# A nanobody against an archaeal GHMP kinase C-terminal domain-containing protein

The target is a GHMP kinase C-terminal domain-containing protein from unclassified Aenigmarchaeota.

Target sequence, possibly a single domain: MGGYLTPGKVSGGYCYVEVRSSGVLGVATAYLRESGFEFQMNGGGDSFFLTASNQAEVDRICGAIGERCARLGYRSMKNRKRKYH

Starting nanobody (VHH), 120 residues: QLQLQESGPGLVKPSETLSLTCTVSGGSVSSSGYYWSWIRQPPGKGLEWIGHIDHSGTTKYNPSLKNRVTISVDTSKNQFSLKLSSVTAADTAVYYCARLLKKGTGEFSRGQGTLVTVSS

This is the structural model for those sequences.
């Protein structure tokens, strides 16, 4: 996940995740479908809601997506002062 | 197609009530299967779900905000609204209204967002 996508705090059974690019969103949606997770994307290609009630699960899922992005050569962009909410 | 547009004051004083309205076009707030939702993003942070209302008027709110949030729907105007009481600087954020699916995988729709600054 290192700079590819940014999960927010899990709330209300959802976690909103921002993605760096439409390419990262494509990797994310492929992973989520393969793994059987429920999610909702916006038409702008910059984010998705993941159905989840557990922050550790979200962080693990986002980590797995980020590792796949790195293997595929997508660029990352990190925010040094970033904090999860 | 479906469009969501936030409206309301961009500046709110501490201790006052933040009030926003979402106008829906290309769809109906009376439609079942959706949560008519409010979310926000404080500067430099991730998005936070505030709460939602469905077609029957049933609401659910973020527990960390629960005593300060009221969401309502006006079917005659095809609108839904947010009131967040007793605001502080921590409530400064871009506020978005959104239509989320109640269940399943698919697409959600979100407005462009409106910045609300809490400042004296």
């Amino acid at each position: 996940m290192g700079g590819y996508l940014t999960p927010g705090k899990v709330s209300g059974g959802y976690c909103y995740v921002e993605v760096r690019s439409s390419g990262v969103l494509g990797v994310a949606t492929a992973y989520l479908r393969e793994s059987g997770f429920e999610f909702q994307m916006n038409g702008g290609g910059d984010s998705f809601f993941l159905t989840a009630s557990n922050q550790a699960e979200v962080d693990r899922i986002c980590g797995a997506i980020g590792e796949r992005c790195a293997r595929l050569g997508y660029r990352s962009m990190k925010n040094r002062k970033r904090k999860y909410h | 197609q479906l469009q969501l547009q936030e409206s309301g004051p961009g500046l709110v004083k501490p201790s006052e009530t933040l009030s926003l309205t979402c106008t829906v076009s290309g769809g109906s707030v009376s439609s079942s299967g959706y949560y008519w939702s409010w979310i926000r993003q404080p500067p430099g942070k991730g998005l936070e779900w505030i709460g939602h209302i469905d077609h029957s008027g049933t609401t659910k709110y973020n527990p960390s905000l629960k005593n300060r949030v009221t969401i309502s729907v006006d079917t005659s105007k095809n609108q839904f609204s947010l009131k967040l009481s007793s605001v502080t600087a921590a409530d400064t954020a871009v506020y978005y209204c959104a239509r989320l699916l109640k269940k399943g995988t698919g697409e959600f729709s979100r407005g462009q967002g409106t910045l609300v600054t809490v400042s004296s």

Residues are numbered sequentially along each chain, not by an antibody scheme. All structures and binding outcomes here come from computation rather than measurement.

## The site

The site consists mostly of strands, which carry target Y14, Y16, E18, E38, F39, Q40, M41 and F49. Loops add S11, G12, G13, F37 and N42.

In the starting binder, CDR3 runs alongside target F39 to M41, with binder G106 and F108 making backbone-to-backbone hydrogen bonds. Binder L100 rests on target Y14 and F49. From the framework, L47 meets target Y16, and W49 covers target S11 and G12.

Each design makes one change to the working design, the best so far, and is compared with it.

## G104H

The prediction for G104H is a large loss of binding. This CDR3 glycine only grazes target E38, F39 and Q40, yet histidine leaves the binder without a reliable placement. The loop may need glycine's small size or backbone freedom, and G104 stays.

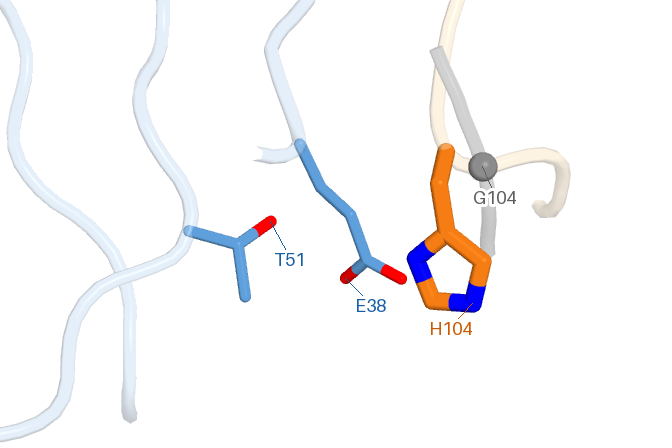
G104H near target E38 and T51, with the old side chain in gray, the new one in orange and target residues in blue. Here and below, any dashes link polar atoms that lie close in one sampled model; the description keeps to bonds found in a majority of the models.

## S32G

The binder with S32G should bind about as avidly as the working design. Neither residue at this CDR1 position keeps contact with the target. Elsewhere, binder I39 gains contact with target Y16 and binder L47 with target E18, to no evident benefit. Serine is retained.

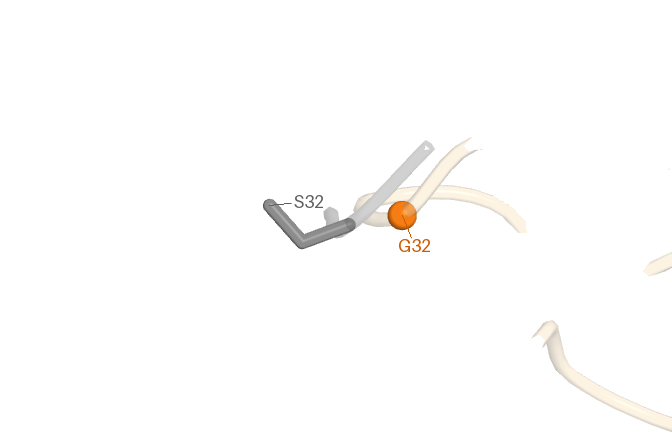
S32G, with no target residue near enough to draw.

## F108N

For the F108N variant, the modelled interface binds far worse. In CDR3, F108 lies against target Y16, Q40, M41, N42, F48 and F49 while pairing with the M41 backbone. With asparagine, no dependable binding mode emerges, probably because a small polar amide cannot replace the ring on this partly aromatic surface. The change is dropped.

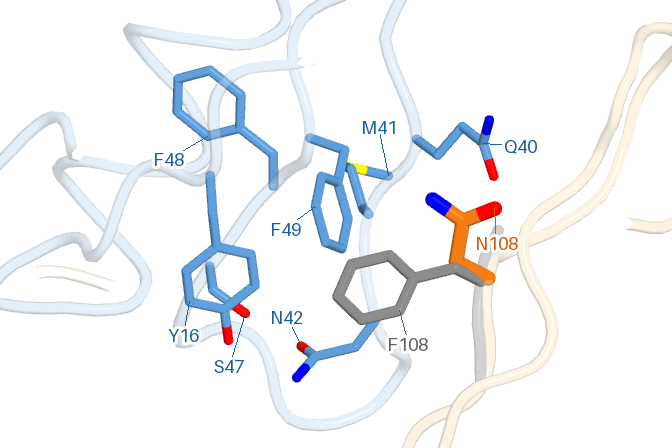
F108N laid onto the earlier pose, among target residues including Y16, M41 and F49.

## T105D

With T105D, predicted binding weakens sharply. The CDR3 threonine touches target F39 and hydrogen-bonds to its backbone, whereas the aspartate variant cannot be placed with confidence. A carboxylate is probably costly to strip of water beside that ring. Threonine remains.

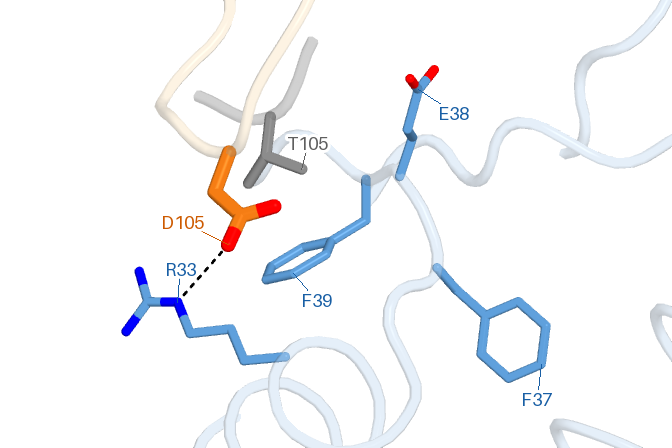
T105D beside target R33, F37, E38 and F39.

## L101Y

The binder with L101Y is expected to underperform the working design. L101, in CDR3, makes backbone hydrogen bonds to target Y14 and Q40 and leans on Q40. Tyrosine leaves the docking uncertain, perhaps because its bulky ring disturbs that arrangement, and is not adopted.

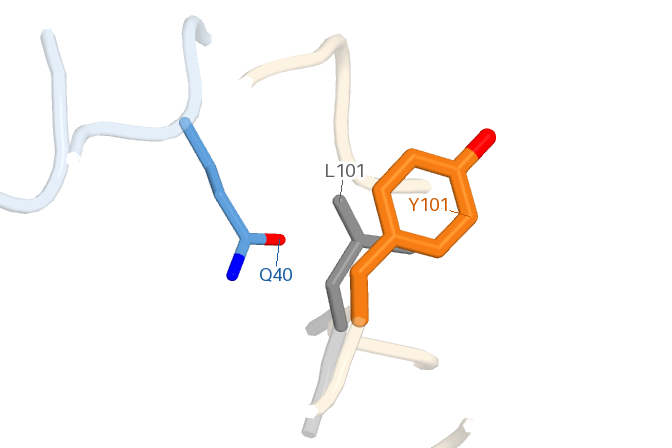
L101Y next to target Q40.

## T58S

T58S leaves the computed interaction essentially undisturbed. Neither threonine nor serine at this CDR2 position engages the target steadily, so the lost methyl group apparently matters little. The working design keeps T58.

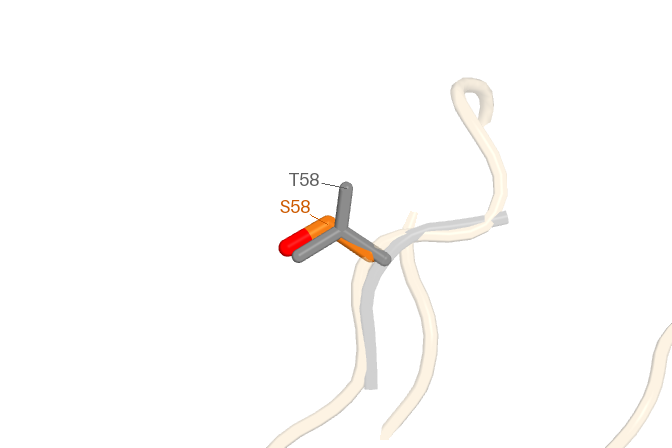
T58S, with no target residue within drawing distance.

## L101D

The prediction for L101D is reduced binding. Leucine's contacts with target Y14 and Q40 give way to an ill-defined complex. Aspartate has the same backbone groups, so the likely fault is a short, charged side chain that cannot reproduce leucine's packing. It is set aside.

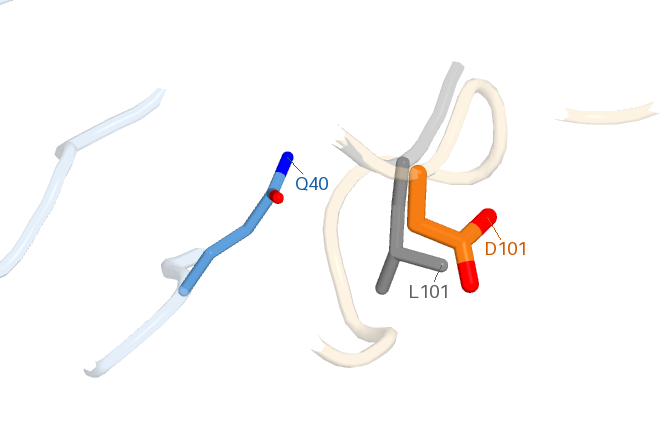
L101D superimposed on the earlier pose, beside target Q40.

## L101I

The binder with L101I should hold the target about as well as the working design. Isoleucine preserves both the packing and the backbone hydrogen bond with target Q40, though the bond to target Y14 goes. Alongside tyrosine and aspartate, this suggests a preference for a medium aliphatic side chain. Leucine stays.

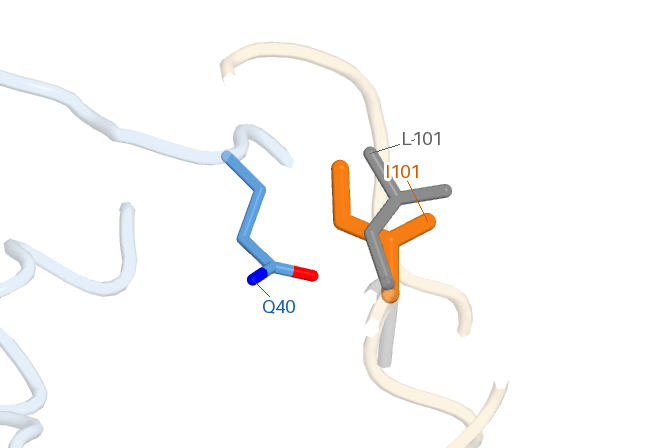
L101I next to target Q40.

## F108P

For the F108P variant, predicted binding is far worse, and no convincing complex forms. Proline removes the aromatic ring and also lacks a backbone NH, so it may spoil both the packing and the pairing with target M41. The change is rejected.

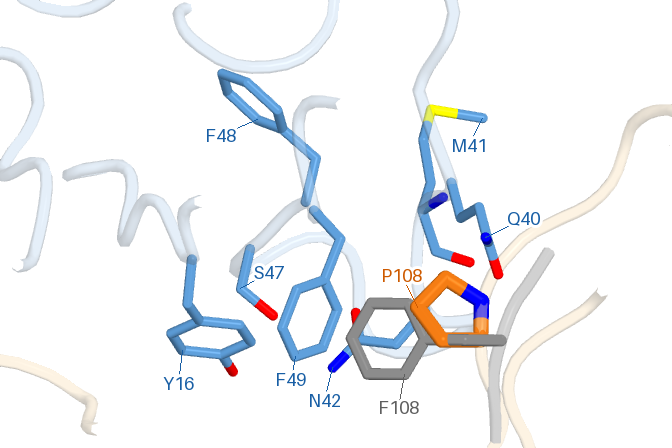
F108P laid onto the earlier pose, near target residues including Q40, M41 and F49.

## F108R

With F108R, modelled binding falls steeply. Phenylalanine's broad contacts are replaced by no trustworthy arrangement. Arginine is large, but also flexible and charged, which suggests that size alone does not satisfy this patch. It is not carried forward.

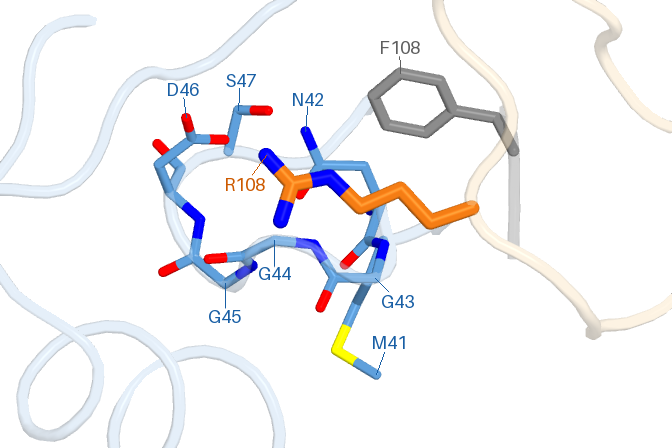
F108R superimposed on the earlier pose, with target M41 through S47.

## F108W

The binder with F108W is predicted to outbind the working design by a wide margin. Tryptophan keeps the backbone pairing with target M41 and lies against Q40, M41, N42 and F49, although contacts with target Y16 and F48 drop away.

Elsewhere, binder Y35 comes to rest on target Y14, while framework I39, Q41 and N62 lose their respective contacts with target F49, E18 and S11. The broader ring may cover the patch better, but its effect cannot be separated from this rearrangement. F108W enters the working design.

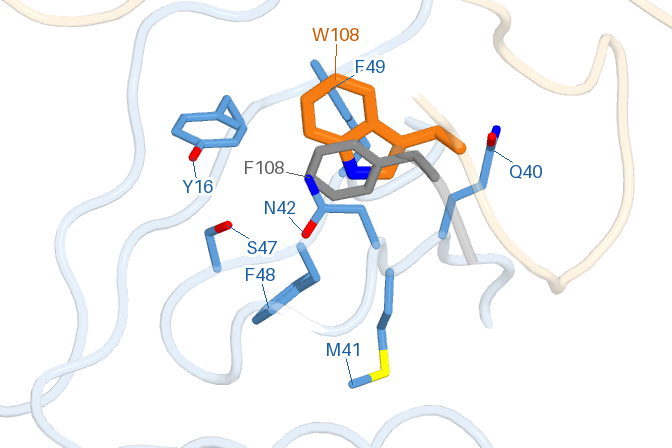
F108W among target Y16, Q40, M41, N42, S47, F48 and F49.

## S32G on the W108 background

S32G leaves the predicted interaction much as it is. Binder position 32 again has no lasting contact with either residue in place, so serine is kept.

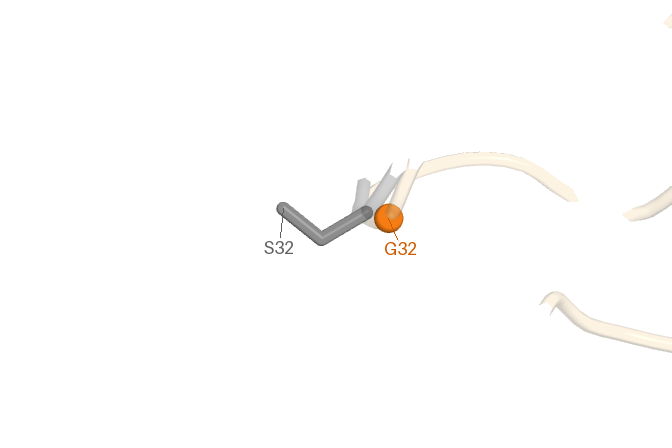
S32G, with no target residue close enough to appear.

## G104D

The prediction for G104D is much weaker binding. In the working design, the G104 backbone now hydrogen-bonds to target E38, whereas the aspartate variant finds no settled position. Repulsion from E38 could contribute, but histidine also fares badly, so a need for glycine's compactness or flexibility fits both results better. Glycine stays.

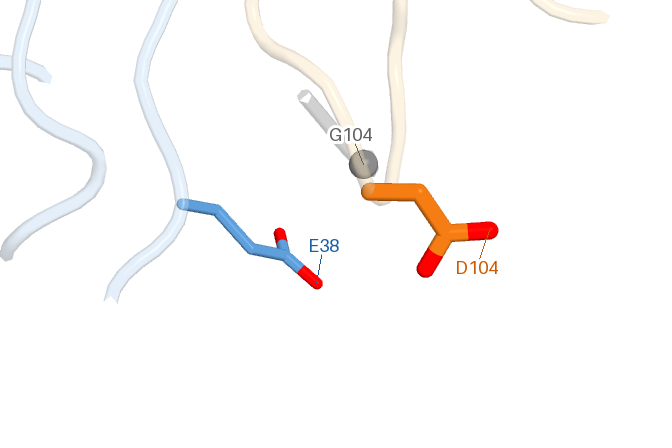
G104D laid onto the earlier pose, beside target E38.

## T105V

The binder with T105V should bind about as avidly as the working design. Valine gives up the hydrogen bond to the target F39 backbone but still lies against that residue. Binder L100 gains contact with target Q40, and binder W108 with target Y16. The compact, branched shape that valine shares with threonine seems to matter more than the hydroxyl. T105 is retained.

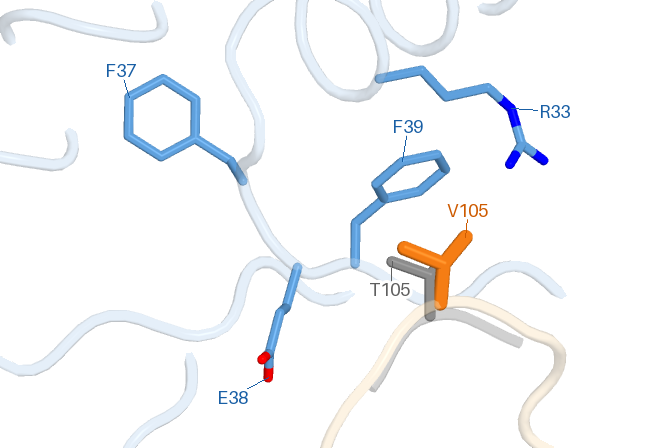
T105V beside target R33, F37, E38 and F39.

## T105Q

For the T105Q variant, the computed interface binds far worse. Threonine's fit against target F39 gives way to an uncertain placement. Glutamine is neutral, so charge cannot explain every loss here; like aspartate, it lacks the β-branch of threonine and valine. The change is discarded.

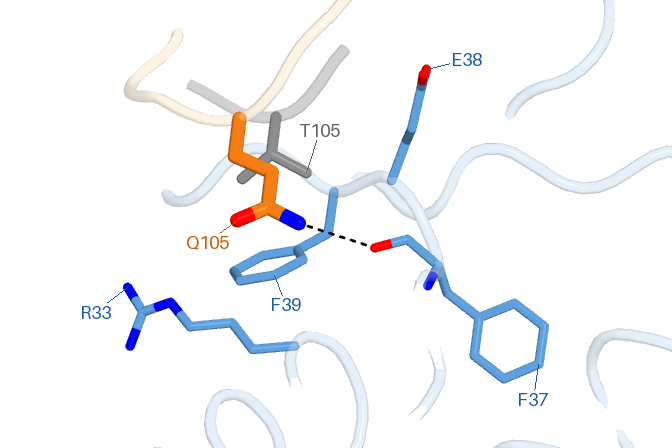
T105Q with target R33, F37, E38 and F39.

## Y35F

With Y35F, predicted binding holds about steady. Either ring at this CDR1 position rests on target Y14, and binder W108 picks up contact with target Y16. The binder's hydroxyl appears dispensable, but removing it brings no clear gain, so the working design is unchanged.

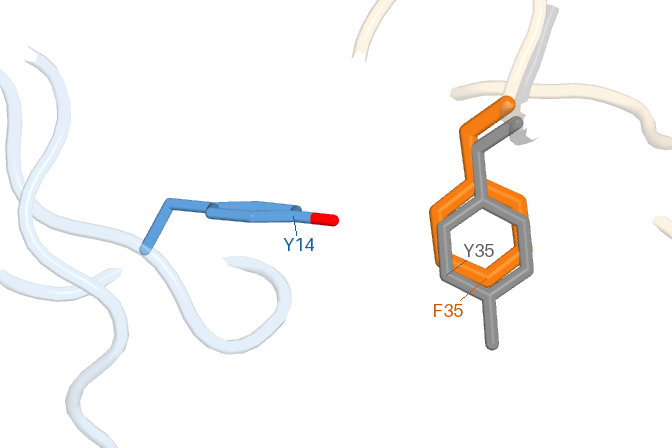
Y35F next to target Y14.

## K103S

The binder with K103S is expected to fall far short of the working design. Lysine and serine at this CDR3 position both merely brush target E38. Binder Y35 loses target Y14, while binder N62 regains its hydrogen bond to target S11 and binder W108 touches target Y16. These contacts do not readily explain so large a loss, though longer-range attraction between lysine and E38 may play a part. Lysine is kept.

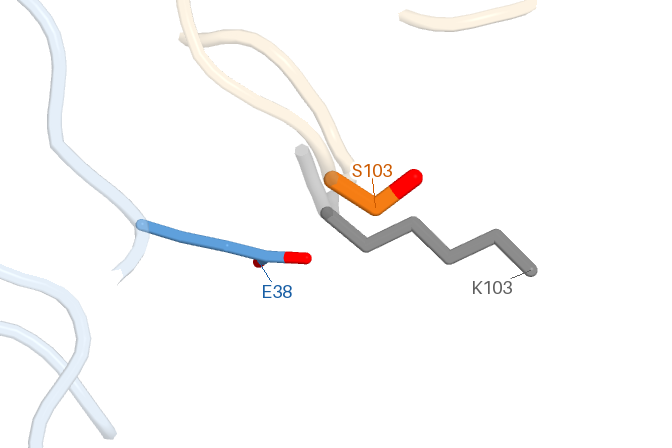
K103S near target E38.

## Y35N

Y35N reinforces the predicted interaction. Where tyrosine lies against target Y14, asparagine forms a hydrogen bond to it. Since tyrosine and phenylalanine perform alike, a short polar partner seems to suit Y14 better than a ring does from this position. Y35N joins the working design.

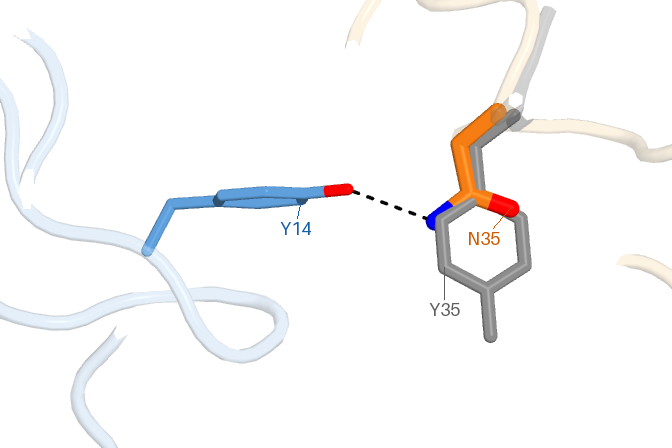
Y35N next to target Y14.

## The resulting design: Y35N+F108W

The best design overall is Y35N+F108W, which is predicted to bind far better than the starting nanobody. Its interface is modelled with confidence, and W108 there touches target Y16 as well as Q40, M41, N42 and F49.

Final sequence: QLQLQESGPGLVKPSETLSLTCTVSGGSVSSSGYNWSWIRQPPGKGLEWIGHIDHSGTTKYNPSLKNRVTISVDTSKNQFSLKLSSVTAADTAVYYCARLLKKGTGEWSRGQGTLVTVSS

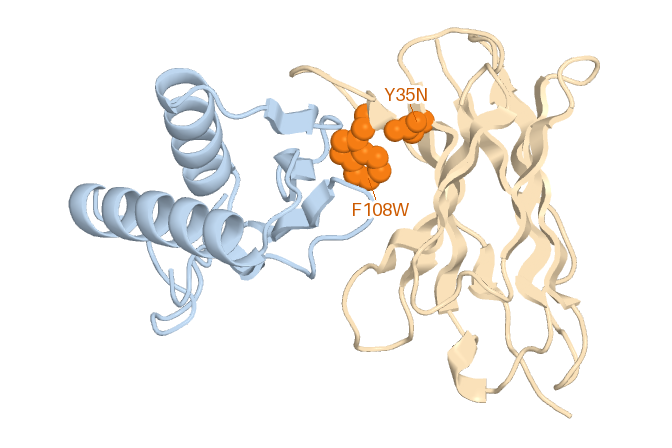
The whole final complex, with the target in pale blue, the binder in pale orange and the side chains changed by Y35N+F108W as orange spheres.

## What this target wants from a binder

The predictions favor a CDR3 that pairs with the backbone of target F39 and M41 through binder positions 106 and 108. Position 108 calls for a large aromatic side chain, with tryptophan well ahead of phenylalanine. Nearby, the preferred binder residues are leucine or isoleucine at 101, lysine at 103, glycine at 104, and threonine or valine at 105. In CDR1, asparagine at 35 supplies a hydrogen bond to target Y14.

Binder L47, W49 and L100 provide packing in both the starting and final complexes, although alternatives are untested there, as they are at G106. The changes tried at 32 and 58 make little difference.

The predictions argue against asparagine, proline or arginine at 108, histidine or aspartate at 104, aspartate or glutamine at 105, serine at 103 and, less severely, tyrosine or aspartate at 101. Binder positions 103 and 104 deserve particular care, since a residue that hardly meets the target can still be important to predicted binding.